# Side-chain replacements in a minibinder against a glutamine amidotransferase domain

The starting design is a helical minibinder of 63 residues that lies against strands, loops and a helical segment of its target, a glutamine amidotransferase domain-containing protein from Chloroflexota. All structures and binding effects here are model predictions, and experiments might show something different.

Target sequence: MGDSNLSILIISENSINKVLAEMLVDRKIEILLENKLTEDLSGLILLTNKLNDQNKKIIHEIFMKNIPILGINKGFEGLNTYFGGKKSQNIKMVNSSPQLFLSPGSKLSHIIGGSGWVKSDLDPSYTIFQKELSEFFFASIISEEGEIIGFEKPGENWVFGINFDPTDSNLPKGFNNLITVFLDKCLESNS

Starting binder sequence: MKNDLDLREVVKIFIKHFPGRLDKVSEEEVEDFAEFASVLSGKKISKDQILSELKEFLESYRR

Folding the sequences together gives this model.
């Protein structure tokens, strides 16, 4: 049935990037910007590291309802700190264009479609190491220097943080799958 | 290295990575995790070190 609308809350400081917005529109996903929990809410995309008390309350409710959550770049840091992690001490990576290790058996490696070492041209900000990572999360994508580029919550919840824009045209093979699989998961959760 | 993790901390991460199926983890999966842990910690960690520490950790947990 094409009559049911998936809705996704986006928490951001700025306007939503055009590619992401087009992906949501193409899937007939309603974009919610108000910090309100609706009965039809099927996903959360976090794009900021600046969370007010209302943001924190709605993130809590979304998590407790097992609704999928994706934090991107600033939202990678915001999601980590929300769950008890520490803020990044580094604005940029030690090495530009780092090689990345995709942890075998992780959710992110399955979504990407491979594990082990991959080459990248990524230059993420808000990089963290294991000591800054929330105990809720497993570091599923790491650089050769041990910097965390992607994390996930183990178990049944779909909560991911990534330190790259999954809509970029210059990603390693499979990295753009994350946003499409995330949106597909949101559709499944609403059924 | 910024990830100065001892082997006990590595085993705690291992347990979280294989929730509810520690008894079904293959040798290949432990070897893959050992490579991950070596990358994460910046020092060589072997399959045998993980398995040995896991056994000690689980035995201590009974107390």
């Amino acid at each position: 049935m094409g009559d049911s609308n998936l809705s996704i809350l986006i928490i951001s400081e700025n306007s939503i990037n055009k590619v992401l917005a087009e992906m949501l529109v193409d899937r007939k996903i309603e974009i919610l910007l108000e910090n309100k929990l609706t009965e039809d809410l099927s996903g959360l995309i976090l794009l900021t590291n600046k969370l007010n008390d209302q943001n924190k309350k709605i993130i809590h409710e979304i998590f407790m309802k097992n609704i999928p959550i994706l934090g991107i770049n600033k939202g990678f840091e915001g999601l980590n700190t929300y769950f008890g992690g520490k803020k990044s001490q580094n604005i940029k990576m030690v090495n530009s264009s780092p090689q990345l290790f995709l942890s075998p058996g992780s959710k992110l490696s399955h979504i990407i479609g491979g594990s082990g070492w991959v080459k990248s041209d990524l230059d993420p900000s808000y990089t963290i190491f294991q000591k800054e990572l929330s105990e809720f999360f497993f570091a599923s994508i790491i650089s050769e220097e041990g910097e965390i580029i992607g994390f996930e919550k183990p178990g049944e919840n779909w909560v991911f943080g990534i330190n790259f824009d999954p809509t970029d045209s210059n990603l390693p093979k499979g990295f753009n799958n994350l946003i499409t699989v995330f949106l597909d998961k949101c559709l499944e959760s609403n059924s | 290295m910024k990830n100065d993790l001892d082997l006990r901390e590595v085993v705690k991460i291992f347990i979280k990575h294989f929730p509810g199926r520690l008894d079904k983890v293959s040798e290949e999966e432990v070897e893959d995790f050992a490579e991950f842990a070596s990358v994460l910690s910046g020092k060589k960690i072997s399959k045998d070190q993980i398995l040995s520490e896991l056994k000690e950790f689980l035995e201590s947990y009974r107390r």

The binder's second helix covers a largely hydrophobic surface. Its Phe36 lies against target Phe101, Ser103, Phe138, Ala139 and Ile142, flanked by binder Phe33, Val39 and Leu40. From the first helix, Ile13 and His17 also reach target Phe138. In the binder's N-terminal loop, Asn3 hydrogen-bonds to the backbone of target Gln130 and Gly146.

Each trial makes replacements in the running best, initially this binder.

## Trial 1: Asp32→Glu and Phe36→Trp

With Asp32→Glu and Phe36→Trp, computed binding goes up. In the second helix, Glu32 touches target Pro104 as aspartate did. Trp36 keeps target Phe138 and Ile142, gives up Phe101 and Ser103, and now hydrogen-bonds to the Ala139 backbone. Tryptophan has a ring NH that phenylalanine lacks, which may explain the gain, though neither replacement is tested alone. Both are carried forward.

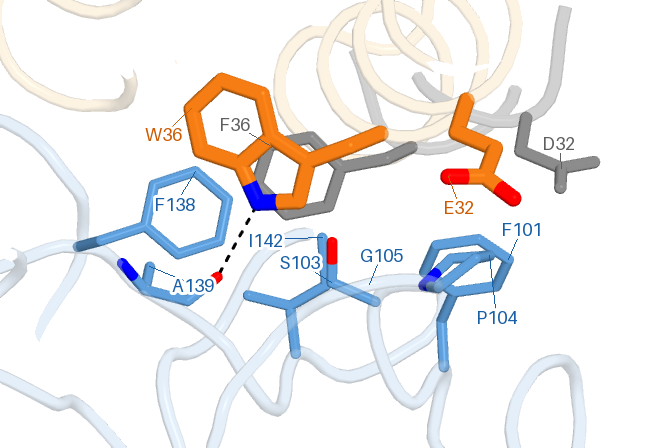
Phe36→Trp and Asp32→Glu near target Pro104, Phe138 and Ala139, with old side chains gray, new ones orange and target residues blue. In every panel, a dashed line is a polar contact in that particular model; the discussion ignores those that don't recur across predictions.

## Trial 2: Lys2→Asp, Lys16→Glu and Glu32→Asp

The variant with Lys2→Asp, Lys16→Glu and Glu32→Asp ranks far worse and cannot be placed reliably on the target. In the running best, binder Lys2 grazes target Glu145, and binder Lys16 forms a salt bridge with target Glu135. Making both acidic plausibly turns attraction into repulsion. The running best is unchanged.

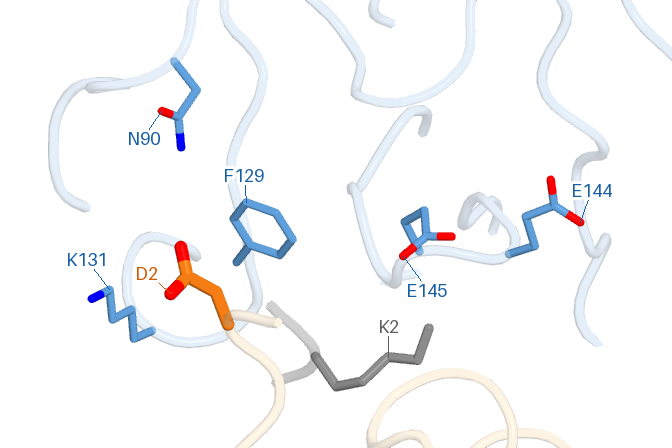
Lys2→Asp, overlaid on the earlier pose, near target Phe129, Glu144 and Glu145.

## Trial 3: Glu32→Lys and Leu40→Asp

Combining Glu32→Lys with Leu40→Asp is predicted to diminish binding sharply, and no dependable pose emerges. Binder Leu40 had rested on target Gln130 and Ile142, where a carboxylate would probably be costly to bury. The charge reversal beside target Pro104 may also contribute. Neither is kept.

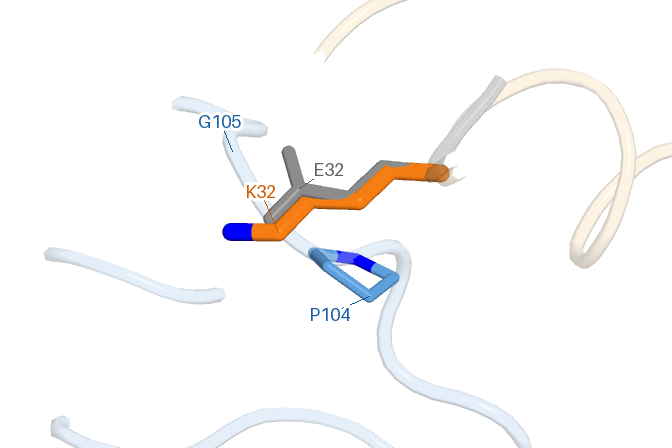
Glu32→Lys, overlaid on the earlier pose, beside target Pro104 and Gly105.

## Trial 4: Ile13→Met and Glu32→Val

After Ile13→Met and Glu32→Val, the modelled interaction gets much weaker, and both are dropped. Binder Ile13 lightly touched target Gln130 and Phe138, whereas methionine settles against Gln130 alone. Binder Val32 still meets target Pro104. These small contact changes do not explain so large a loss.

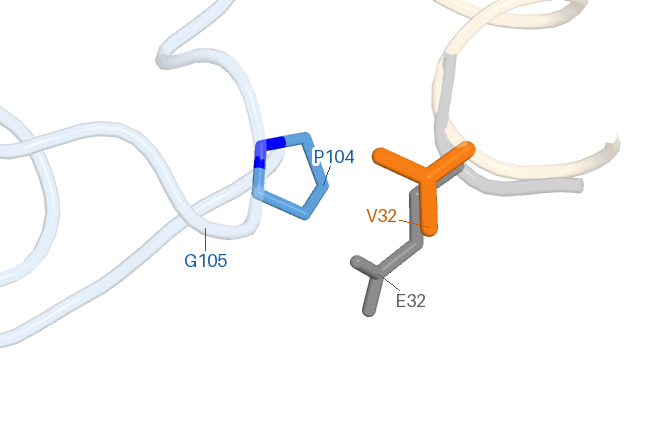
Glu32→Val beside target Pro104 and Gly105.

## Trial 5: Asn3→Ala, Glu35→Arg and Val39→Ile

A design carrying Asn3→Ala, Glu35→Arg and Val39→Ile is expected to be a much weaker binder. Its placement is uncertain, so only the old contacts offer clues. Alanine lacks the amide with which binder Asn3 can bond to the target backbone. In the second helix, Glu35 met target Phe101 and Val39 met target Phe101 and Trp117, so larger side chains might crowd these rings. The running best stands.

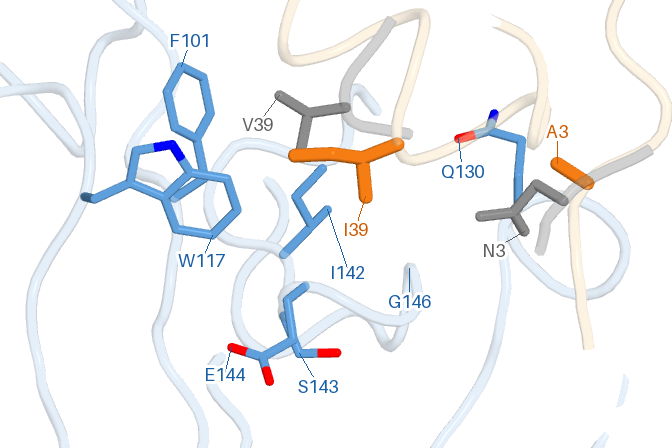
Val39→Ile and Asn3→Ala with target Phe101, Trp117, Gln130 and Gly146.

## Trial 6: Glu32→Asp, Val39→Lys and Leu40→Met

With Glu32→Asp, Val39→Lys and Leu40→Met, computed binding goes down steeply, leaving no trustworthy pose. Lysine brings a charge to where valine lay against target Phe101 and Trp117. That is a plausible cause, but it cannot be separated from the shorter acid near target Pro104 or the more flexible methionine near Ile142. None is retained.

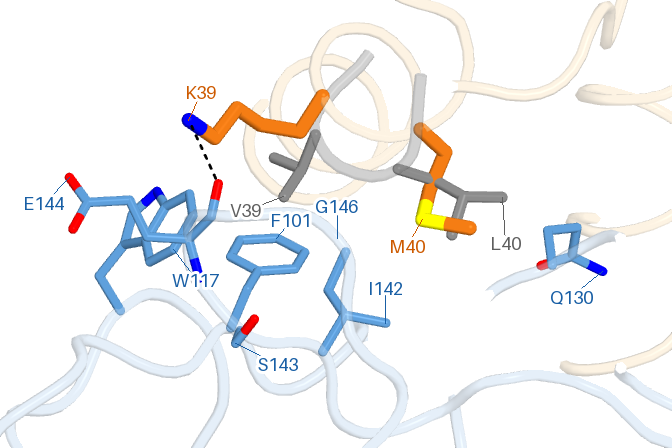
Val39→Lys and Leu40→Met with target Phe101, Trp117, Gln130 and Ile142.

## Trial 7: Lys2→Asp and Trp36→Leu

The pair Lys2→Asp and Trp36→Leu ranks far worse and is discarded. The bound arrangement is unresolved, but leucine offers neither tryptophan's broad face for target Phe138 and Ile142 nor a side-chain donor for the Ala139 backbone. Binder Asp2 may also be repelled by target Glu145.

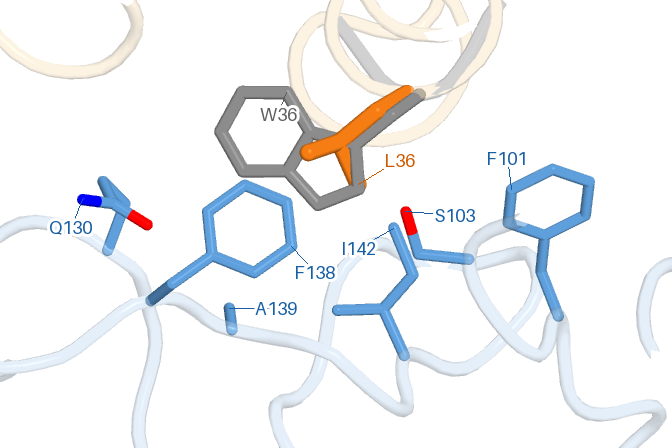
Trp36→Leu, overlaid on the earlier pose, among target Phe138, Ala139 and Ile142.

## Trial 8: Ile13→Val and His17→Lys

Together, Ile13→Val and His17→Lys are predicted to boost binding. In the first helix, Val13 sits against target Phe138, which isoleucine only brushed, and Lys17 keeps histidine's contact with that ring. Binder Pro19 also gains a contact with target Pro154. The smaller valine and flexible lysine may let the helix seat more closely. This variant becomes the running best.

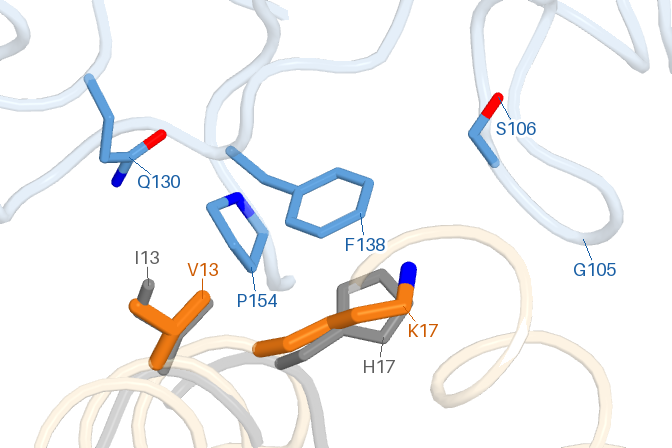
His17→Lys and Ile13→Val with target Gln130, Phe138 and Pro154.

## Trial 9: Met1→Tyr, Asn3→Trp and Glu32→Lys

With Met1→Tyr, Asn3→Trp and Glu32→Lys, the modelled interaction gets far weaker and has no reliable geometry. Binder Met1 only skimmed target Phe129, but binder Asn3 fitted against target Phe129 and Gln130 while bonding to the backbone. Tryptophan may be too bulky for that site, although tyrosine or the reversed charge near target Pro104 could share the blame. All are set aside.

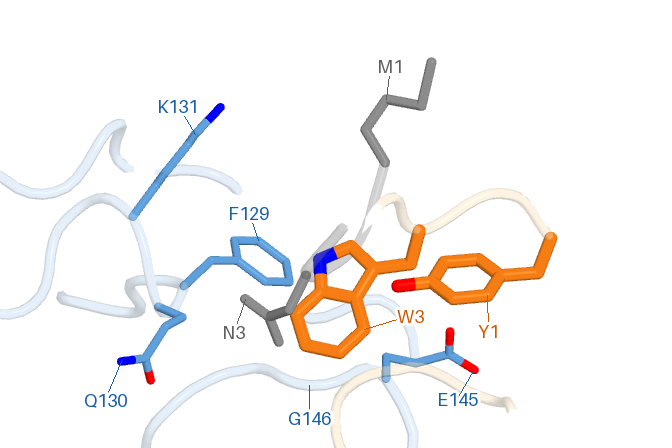
Asn3→Trp and Met1→Tyr, overlaid on the earlier pose, near target Phe129, Gln130 and Gly146.

## Trial 10: Lys2→Glu and Trp36→Phe

Introducing Lys2→Glu and Trp36→Phe sends computed binding down sharply, with the pose left in doubt. In the running best, binder Lys2 forms a salt bridge with target Glu145, which glutamate would probably repel. Phenylalanine removes the ring donor for target Ala139, yet it sat at the interface in the starting design, suggesting that the charge reversal matters too. Neither is adopted.

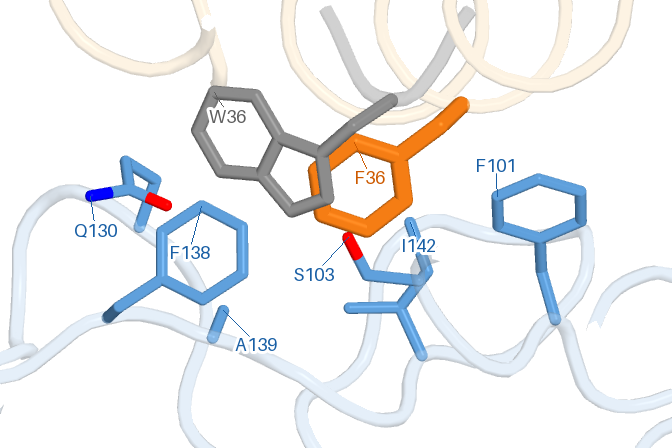
Trp36→Phe among target Ser103, Phe138 and Ala139.

## Trial 11: Lys2→Arg and Lys17→Gln

The variant with Lys2→Arg and Lys17→Gln is expected to be a much weaker binder. Binder Arg2 lies against target Phe129 instead of pairing with Glu145, so keeping a charge need not keep its salt bridge. Binder Gln17 still meets target Phe138. Elsewhere, packing is lost between binder Asn3 and target Gln130, and between binder Pro19 and target Pro154, suggesting a broader loosening. Both lysines stay.

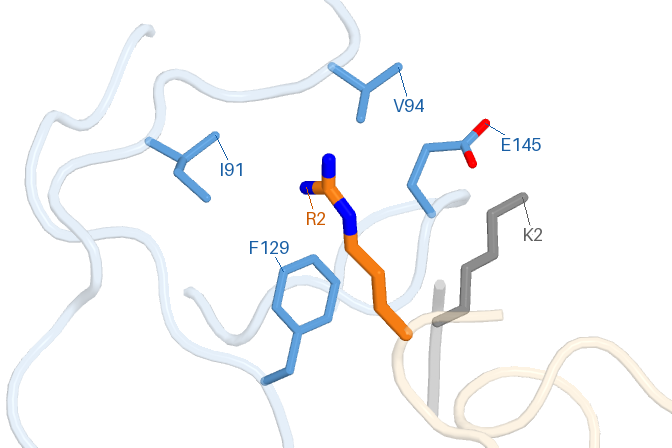
Lys2→Arg near target Phe129 and Glu145.

## Trial 12: Asn3→Asp, Lys16→Glu and Leu40→Ala

The combination of Asn3→Asp, Lys16→Glu and Leu40→Ala is predicted to diminish binding greatly, and yields no convincing placement. Each has a possible cost: aspartate cannot donate a side-chain hydrogen bond to the target backbone, glutamate forfeits the salt bridge with target Glu135, and alanine offers less surface to target Gln130 and Ile142. The running best holds.

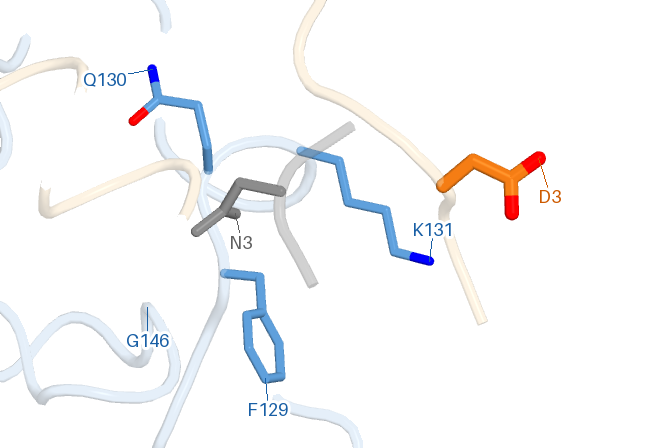
Asn3→Asp, overlaid on the earlier pose, near target Phe129, Gln130 and Gly146.

## Trial 13: Leu5→Val and Lys17→Ile

With Leu5→Val and Lys17→Ile, the design ranks far worse and is not kept. Its position on the target is unclear. In the N-terminal loop, valine may fall short of target Gln130, which leucine reached. Branched isoleucine may fit against target Phe138 less easily than lysine or histidine.

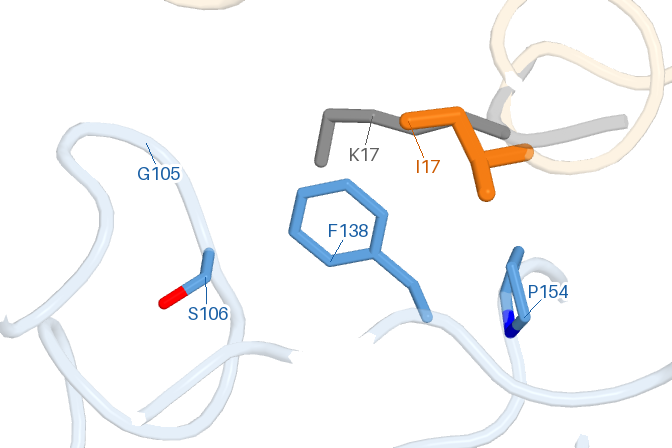
Lys17→Ile, overlaid on the earlier pose, near target Ser106, Phe138 and Pro154.

## Trial 14: Glu32→Arg, Val39→Ala and Leu40→Phe

After Glu32→Arg, Val39→Ala and Leu40→Phe, the modelled interaction gets much weaker, with no well-defined pose. Binder Val39 had touched target Phe101, Trp117 and Ile142. Alanine could leave a gap there, while phenylalanine could crowd target Gln130 and Ile142. Arginine also reverses the charge near target Pro104. None is carried forward.

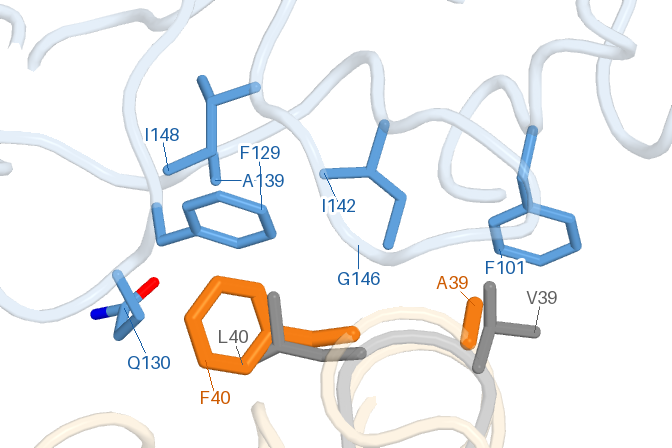
Leu40→Phe and Val39→Ala, overlaid on the earlier pose, with target Phe101, Gln130 and Ile142.

## Trial 15: Pro19→Glu, Glu35→Leu and Gln49→Glu

With Pro19→Glu, Glu35→Leu and Gln49→Glu, computed binding goes up. Binder Leu35 meets target Phe101 as glutamate did, but a nonpolar side chain should suit that ring better. Binder loop position 19 loses its contact with target Pro154, and position 49, in the third helix, has no persistent target contact before or after. Leucine is thus a plausible but unproven source of the gain. All three are kept.

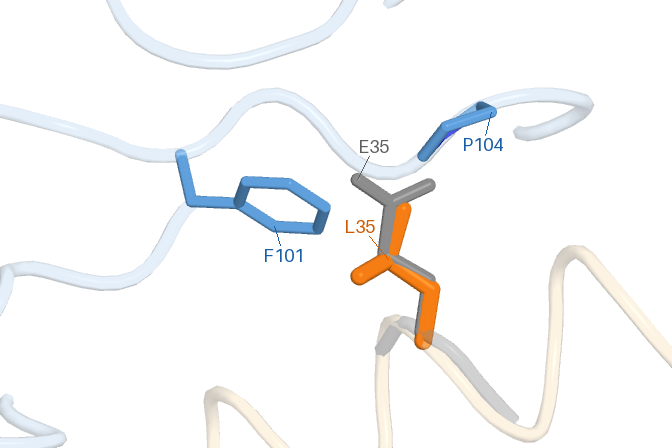
Glu35→Leu beside target Phe101 and Pro104.

## The final design and what the target favors

The best design combines the replacements of trials 1, 8 and 15. It ranks far better than the start, and its interface is predicted with confidence.

Final binder sequence: MKNDLDLREVVKVFIKKFEGRLDKVSEEEVEEFALWASVLSGKKISKDEILSELKEFLESYRR

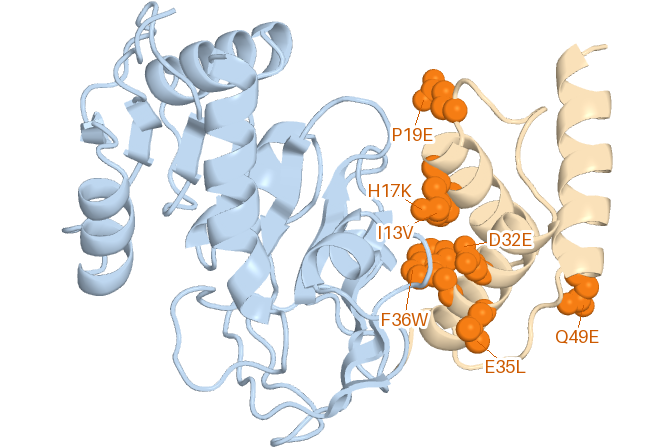
The whole final complex, with the target pale blue, the binder pale orange and side chains that differ from the start as orange spheres.

The predictions favor a hydrophobic face on the binder's second helix. Phe33 and Trp36 cover target Phe138, with the tryptophan also bonding to the target's Ala139 backbone. Aliphatic binder residues Leu35, Val39 and Leu40 together cover target Phe101, Trp117 and Ile142. From the first helix, compact Val13 and flexible Lys17 add further packing on target Phe138.

Around this core, the predictions favor a small amide, binder Asn3, for the backbone of target Gln130 and Gly146, with binder Leu5 alongside. They also favor lysines at binder positions 2 and 16, near target Glu144, Glu145 and Glu135, and glutamate at binder position 32, beside target Pro104.

Because every replacement came with others, advice on single positions remains an inference. In the binder, the predictions argue against acids at 2 or 16, losing the amide at 3, smaller side chains at 36, and charges or size changes at 39 and 40.